# Side-chain choices in a minibinder for an Aureobasidium UBC-like protein

The target is a UBC-like protein from Aureobasidium, or possibly one domain of it: MHLRRIAQERANLQNDPLPTCSARLINDEDPYHWAATISGPPASPYANQNFELRVLLPDNYPHNAPKIFLTTPIFHPNVSSTGEVKMGDLEPDQWCPALTIRTLLISVQALLSDANLADGCIVNEEAASLYLRDIEEFKRKVRE

The starting design is a 63-residue minibinder: MKFSGSEEEREQAAKEMFEMHKKGGGMKELFERLEEAMSDEEFEDMFEKAIKYVEEDYLRRYR

Structure prediction before any mutation:
Amino acid sequence: MHLRRIAQERANLQNDPLPTCSARLINDEDPYHWAATISGPPASPYANQNFELRVLLPDNYPHNAPKIFLTTPIFHPNVSSTGEVKMGDLEPDQWCPALTIRTLLISVQALLSDANLADGCIVNEEAASLYLRDIEEFKRKVRE
Amino acid sequence: MKFSGSEEEREQAAKEMFEMHKKGGGMKELFERLEEAMSDEEFEDMFEKAIKYVEEDYLRRYR
Repeated sequence: MHLRRIAQERANLQNDPLPTCSARLINDEDPYHWAATISGPPASPYANQNFELRVLLPDNYPHNAPKIFLTTPIFHPNVSSTGEVKMGDLEPDQWCPALTIRTLLISVQALLSDANLADGCIVNEEAASLYLRDIEEFKRKVRE
Repeated sequence: MKFSGSEEEREQAAKEMFEMHKKGGGMKELFERLEEAMSDEEFEDMFEKAIKYVEEDYLRRYR
């Protein structure tokens, strides 16, 4: 079931691609490791940039959530120093097996537009502090 | 919920999965129960419907 689900998601992304995101297998013989690209949302500090991601599917996907890493450096409250994206959809108590790589890429784009400052979602405290108390300095740090 | 494998029941199960996702609840137990109650083909069909509902909701929200 899980390999068939992954194959279906791959076919769907190829047949109906998103205009602002893409994803592919890094190695065709390893369906659990994906490379992706998302565009920074136009009305955000990340506009006019592309961001590279890795999507790591667990052995029992879609039963458990994948891990998502931004490999392009970014300054953002919900992205750790190692690039790992923290968002509610990926938490075990909120993961939905009907979420797909496509919907997760859309969710990461949305996160770039609108950071999640809820407790437990902040993994870059400096970014979160500036986002809340000094948005102009936050934007300056993003552009560095 | 009892499944006879009808398309209506698969559609209803897909809608229930989507509604639980909207409420922010985890789905592990529901997913496992539906997987056990259906043939592999039925489960994949139901799941494709659920994926469609979720994707349409995300595209609508983040267009």

The site centers on a largely nonpolar target loop running through Cys96, Pro97, Ala98 and Leu99. Around it lie the target's N-terminal Met1, Arg4 and Arg5, a loop bearing Pro62 and His63, and a helix presenting Arg102, Thr103 and Ile106. The binder meets this surface with three helices.

All structures and effects here are computed rather than measured, and come from comparing predicted interfaces. Each variant is made from, and judged against, the best design so far, called the template.

## E32D

Binder Glu32, in helix 2, rests against target His63. Would shortening it to aspartate hurt the binder's grip?

Prediction: No, binding should hold steady. Asp32 only grazes His63, and binder Gly26 loses its backbone hydrogen bond to target Asp93, so neither contact seems essential. The template is unchanged.

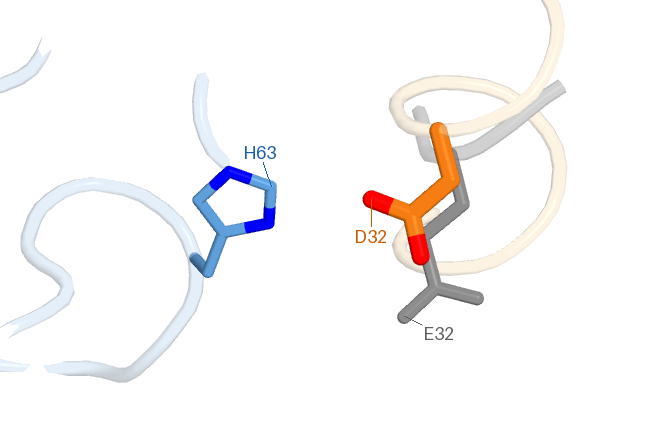
E32D beside target His63, with the old side chain gray, the new one orange and target residues blue. The close-ups each come from a single predicted structure, whose polar contacts are dashed; the text counts only contacts that most of the models share.

## F47L

Binder Phe47, in helix 3, touches target Arg5, Pro62, Pro97 and Ala98. Which better describes the leucine variant: a stronger binder than the template, or a weaker one?

Prediction: A much stronger binder. Leu47 keeps only Pro97 and Ala98, while binder Glu44 gains contact with target Met1. The smaller, still nonpolar side chain probably fits a space that the ring crowds. This variant becomes the template.

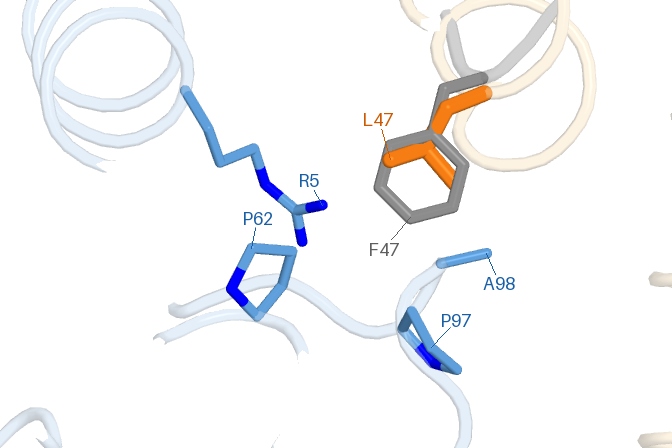
F47L among target Arg5, Pro62, Pro97 and Ala98.

## Y58F

Binder Tyr58, in helix 3, hydrogen-bonds to target Asp89 and lies against Leu99 and Thr103. What does removing its hydroxyl do to the interaction?

Prediction: It loosens the interaction. Phe58 adds target Ile106 but loses the hydrogen bond, while binder Leu59 and Tyr62 part from target Ile106 and Ala110, respectively. A bulky ring may sit well here only with a polar anchor.

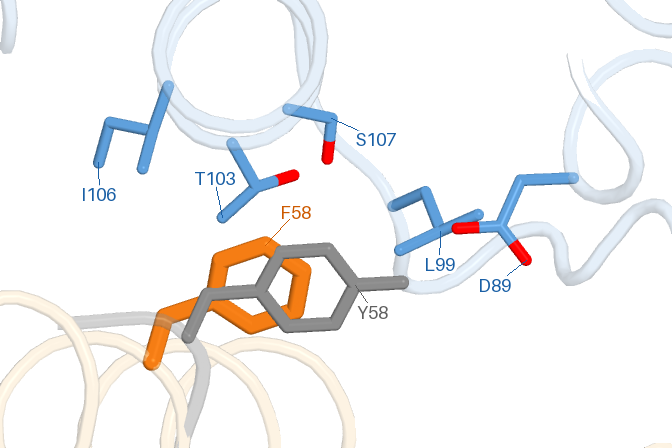
Y58F with target Asp89, Leu99, Thr103 and Ile106.

## M27F

Binder Met27, in helix 2, lies on target Cys96 and Pro97. Would phenylalanine here hurt the binder's grip?

Prediction: Yes, it would weaken binding. Phe27 retains only Cys96. A rigid ring is probably too bulky to settle this close to the target loop.

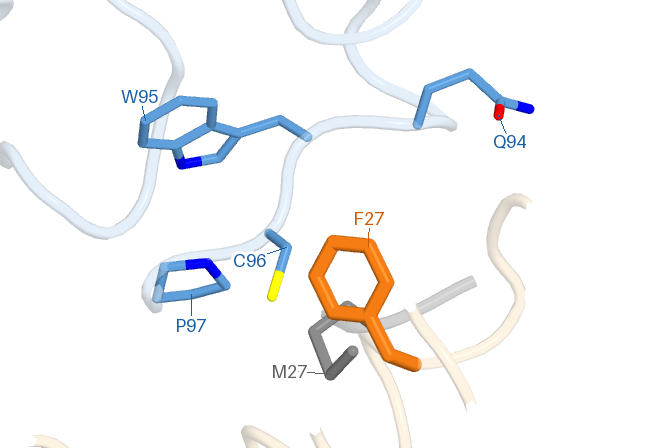
M27F facing target Gln94, Trp95, Cys96 and Pro97.

## E55D

Binder Glu55, in helix 3, forms a salt bridge with target Arg102, hydrogen-bonds to Thr100 and leans on Arg102 and Thr103. Is the aspartate variant a stronger binder or a weaker one?

Prediction: A weaker one. Asp55 keeps the salt bridge and nothing else. Charge alone appears insufficient, with glutamate's extra methylene supplying the reach for the other contacts.

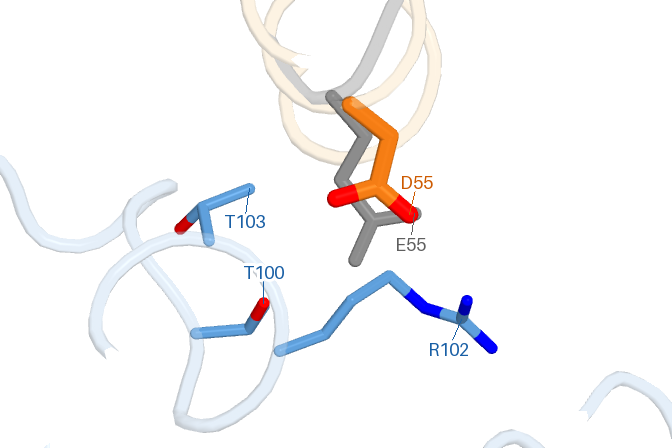
E55D near target Thr100, Arg102 and Thr103.

## L47Y

Binder Leu47 sits against target Pro97 and Ala98. What does tyrosine in its place do to the interaction?

Prediction: It loosens the interaction severely. No reliable bound arrangement emerges, so there are no new contacts to interpret. Plausibly, the ring brings back crowding and adds a hydroxyl that is costly to bury.

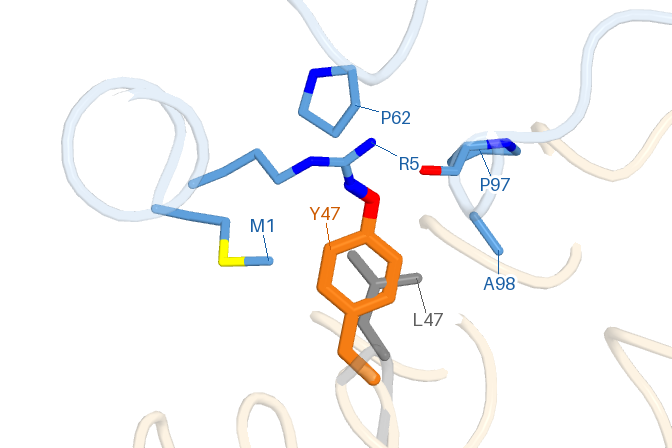
L47Y with target Met1, Arg5, Pro62, Pro97 and Ala98.

## H21M and L59Y

Binder His21, in helix 1, touches target Cys96 and Leu99, and binder Leu59, in helix 3, touches target Ile106. Would methionine at 21 together with tyrosine at 59 hurt the grip?

Prediction: No, binding should stay about level. Met21 keeps only Cys96, and Tyr59 trades Ile106 for packing and a hydrogen bond with target Arg102. The mutations may offset each other, or each may matter little. Neither is carried forward.

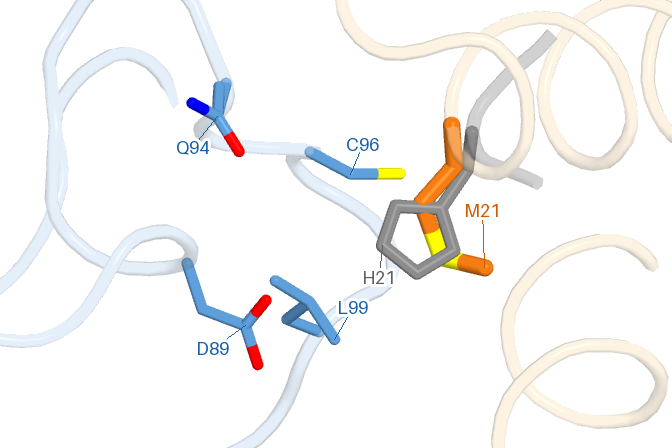
H21M near target Asp89, Gln94, Cys96 and Leu99.

## Y58V

Binder Tyr58 reaches target Asp89 with its hydroxyl and covers Leu99 and Thr103. Does the much smaller valine make a stronger binder or a weaker one?

Prediction: Neither; it binds about equivalently, and the template stays. Val58 touches target Thr103 and Ile106. The Asp89 bond disappears, as does binder Glu55's bond to target Thr100. The ring is evidently dispensable, perhaps because a compact side chain fits without an anchor.

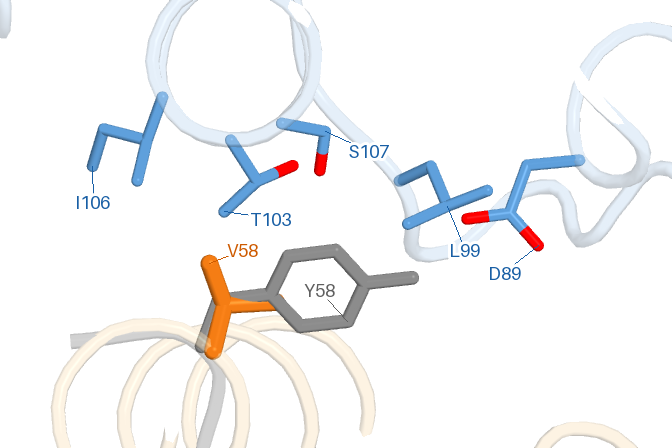
Y58V with target Asp89, Leu99, Thr103 and Ile106.

## E44F

Binder Glu44, in helix 3, touches target Met1 and Arg4 and pairs with the arginine's charge. What does phenylalanine do to the interaction?

Prediction: Nothing notable; the interaction holds. Phe44 spreads over target Met1, Arg4 and Gln8, while binder Glu41 takes over the salt bridge to Arg4, which likely compensates. The template keeps Glu44.

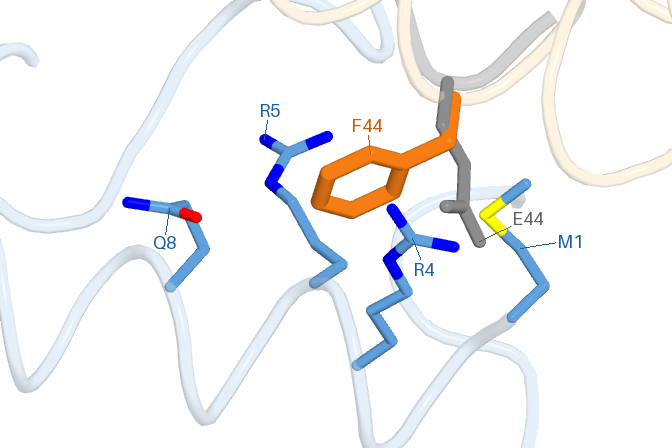
E44F beside target Met1, Arg4, Arg5 and Gln8.

## F43L

Binder Phe43, in helix 3, rests on target Met1. Would exchanging it for leucine hurt the grip?

Prediction: No, it would improve it. Leu43 still touches Met1, and binder Leu47 loses contact with target Ala98, so the contacts do not explain the gain. F43L joins F47L in the template.

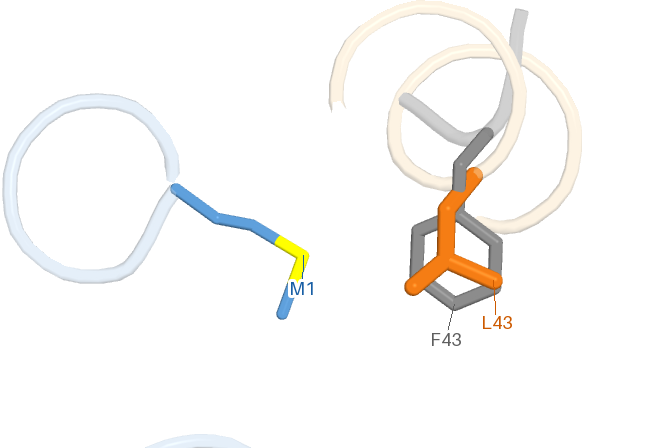
F43L next to target Met1.

## H21N

Binder His21 lies against target Cys96 and Leu99. Is a variant with the smaller, polar asparagine a stronger binder or a weaker one?

Prediction: Neither; it binds much like the template and is not kept. Asn21 touches only Cys96, and the backbone bond from binder Gly26 to target Asp93 is lost. Reaching Leu99 from here seems optional.

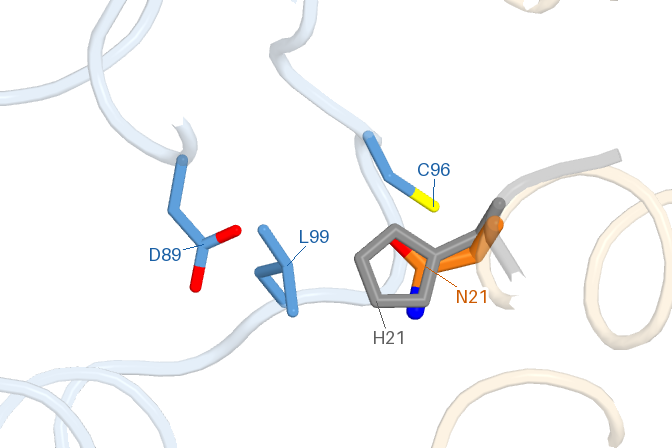
H21N with target Asp89, Cys96 and Leu99.

## G25N

Binder Gly25, in the loop between helices 1 and 2, just brushes target Asp93 and Gln94. What does asparagine do to the interaction?

Prediction: Very little; the interaction holds. Asn25 stays just as peripheral. Asparagine can often adopt the turn conformations that glycine favors, which may explain the tolerance. The template keeps Gly25.

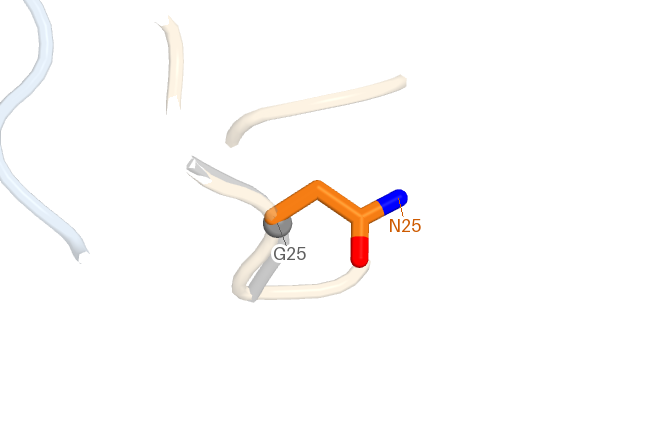
G25N, with no target residue near enough to be drawn.

## E44F with Leu43 in place

In the current template, binder Glu44 touches target Met1 and forms a salt bridge with Arg4. Would phenylalanine hurt the grip now that its neighbor is leucine?

Prediction: No, binding should again hold steady. Phe44 now lies on target Arg4, Arg5 and Gln8, and binder Glu41 again supplies the salt bridge. The exchange looks even, and the template stays.

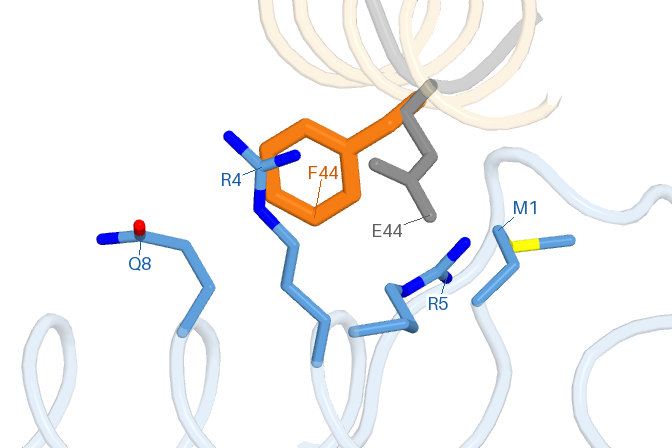
E44F among target Met1, Arg4, Arg5 and Gln8.

## M17F

Binder Met17, in helix 1, touches target Cys96. Which better describes the phenylalanine variant, stronger or weaker?

Prediction: Far weaker. Phe17 reaches target Cys96, Pro97 and Ala98, but binder Met27 comes off Pro97 and binder Gly26 loses its bond to target Asp93. The ring may wedge against the loop and disturb the surrounding fit, even as its own contacts grow.

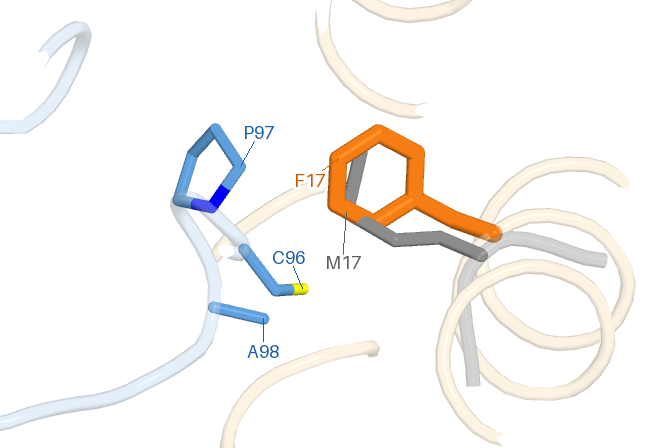
M17F against target Cys96, Pro97 and Ala98.

## E44V

Binder Glu44 still contacts target Met1 and pairs with Arg4. What does the short, branched valine do to the interaction?

Prediction: It loosens the interaction. Val44 touches Met1 and Arg4, but no replacement salt bridge appears. Valine probably offers too little surface to repay the lost charge pair, and its branching near the backbone suits helices poorly.

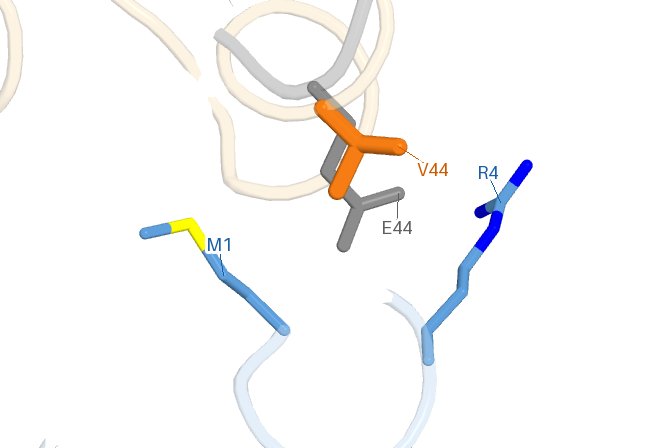
E44V beside target Met1 and Arg4.

## L47K

Binder Leu47 now rests on target Pro97 alone. Would lysine here hurt the grip?

Prediction: Yes, it would weaken binding drastically. The binder can no longer be placed on the target with any certainty. A likely cause is that lysine brings a positive charge into a nonpolar spot near target Arg5.

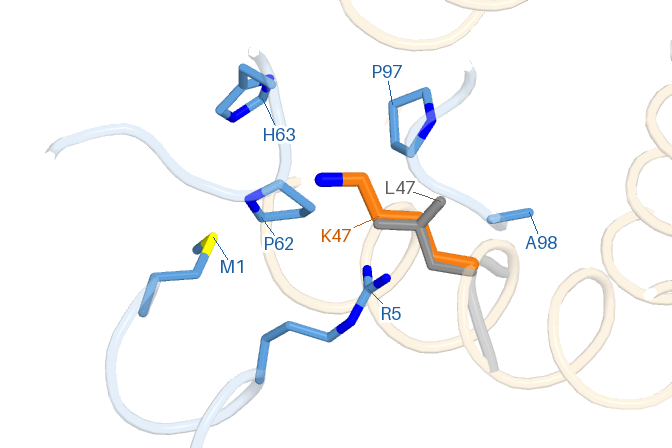
L47K with target Arg5, Pro62, Pro97 and their neighbors.

## E44L and Y58Q

Binder Glu44 engages target Met1 and Arg4, while binder Tyr58 bonds to target Asp89 and touches Leu99, Thr103 and Ile106. Do leucine at 44 and glutamine at 58 make a stronger binder or a weaker one?

Prediction: A stronger binder. Leu44 lies along target Met1, Arg4 and Arg5. Gln58 touches target Thr103 and Ile106 and hydrogen-bonds to Ser107 and the Thr103 backbone. Binder Asp40 also settles on target Met1, bonding to its backbone.

In exchange, binder Glu35 and Ile51 leave target His63 and Arg5, respectively, and binder Glu55 loses its bond to target Thr100. Better fit toward both ends of helix 3 may outweigh these losses, though neither mutation can be credited alone. Both enter the template.

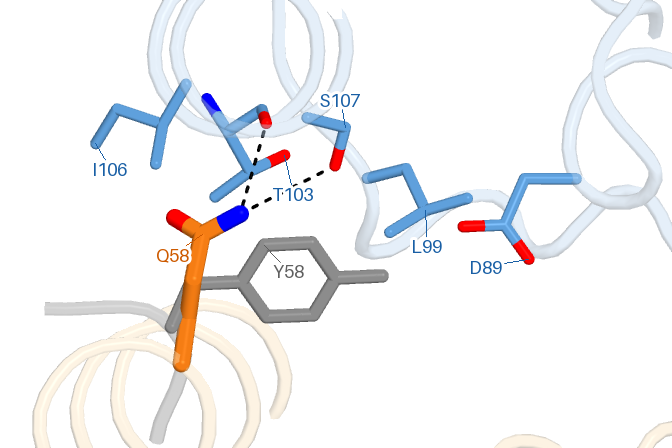
Y58Q with target Asp89, Leu99, Thr103, Ile106 and Ser107.

## M27A

Binder Met27 covers target Cys96 and Pro97. What does trimming it to alanine do to the interaction?

Prediction: It tightens the interaction. Ala27 keeps only Cys96, and binder Gly26 loses its bond to target Asp93. However, binder Lys28 gains a hydrogen bond to target Asn64, and binder Glu35 returns to target His63. Phenylalanine also loses Pro97 yet fares worse, so size is the likelier factor: a small residue may let helix 2 seat better. This variant becomes the template.

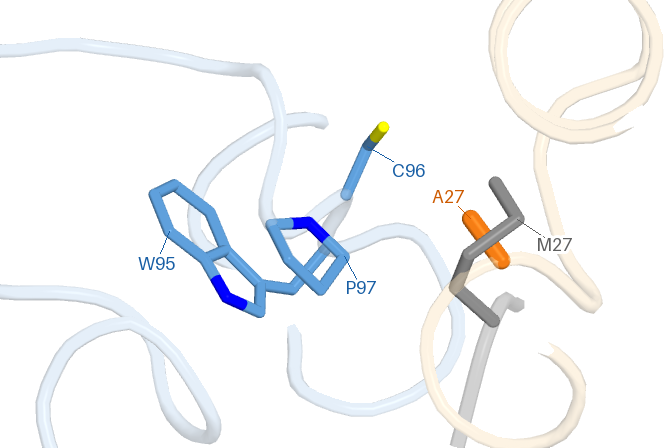
M27A facing target Trp95, Cys96 and Pro97.

## L47W

Binder Leu47 remains against target Pro97. Would tryptophan, the largest side chain, hurt the grip?

Prediction: Yes, it would weaken binding greatly. Trp47 leaves Pro97 for target Met1, Arg5 and Pro62. Binder Gly26, Ala27 and Glu48 gain hydrogen bonds to target Asp93, Trp95 and Gln8, respectively. Yet Ala27 loses target Cys96, and target Met1 loses its packing with binder Phe31 and its bond to binder Asp40. The bulky indole seems to push the binder into a poorer position.

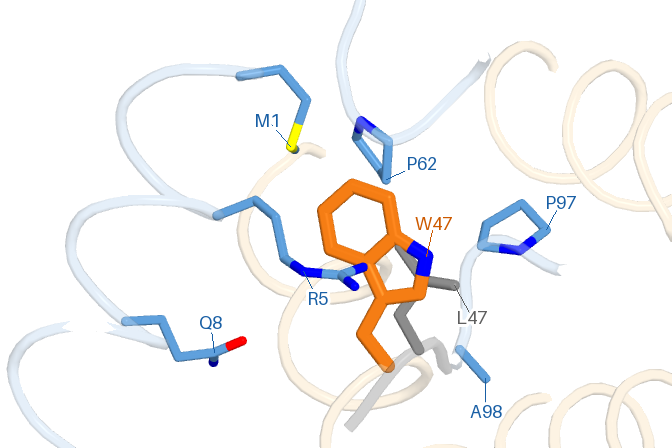
L47W among target Met1, Arg5, Pro62, Pro97 and their neighbors.

## The final design

The best design carries M27A, F43L, E44L, F47L and Y58Q. Its interface is modelled with confidence, and it is predicted to bind far better than the starting design.

Its sequence is: MKFSGSEEEREQAAKEMFEMHKKGGGAKELFERLEEAMSDEELLDMLEKAIKYVEEDQLRRYR

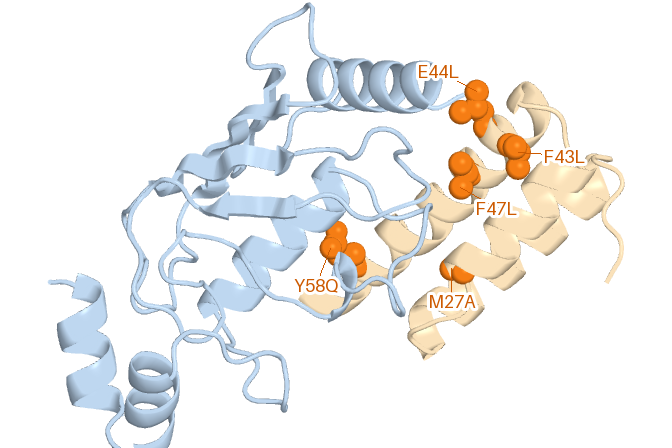
The final complex, with the target pale blue, the binder pale orange and side chains that differ from the start as orange spheres.

## What this target wants from a binder

The predictions favor a close, uncrowded fit over the target's stretch from Cys96 to Thr100, supplied by binder Met17, His21, Ala27, Phe31, Leu47 and Ile51. Position 47 looks the most demanding: leucine is strongly preferred to lysine and to every aromatic tried. Alanine does best at 27, and phenylalanine is best avoided there and at 17.

Along the target helix, they favor glutamate over aspartate at binder position 55, opposite target Arg102, while binder Tyr62 covers target Ile106 and Ala110. Binder position 58 accepts tyrosine or valine and does best with hydrogen-bonding glutamine, tested only alongside Leu44. Phenylalanine is disfavored there.

Near the target's N-terminus, the favored binder has leucines at 43 and 44, with Asp40 holding target Met1 and Glu41 pairing with target Arg4. Valine at 44 is best avoided. Binder Lys28 and Glu35 add hydrogen bonds to target Asn64 and His63, while binder positions 21, 25 and 32 tolerate the mutations tried. Overall, the predictions reward compact nonpolar side chains at the center and polar ones long enough to reach their partners at the rim.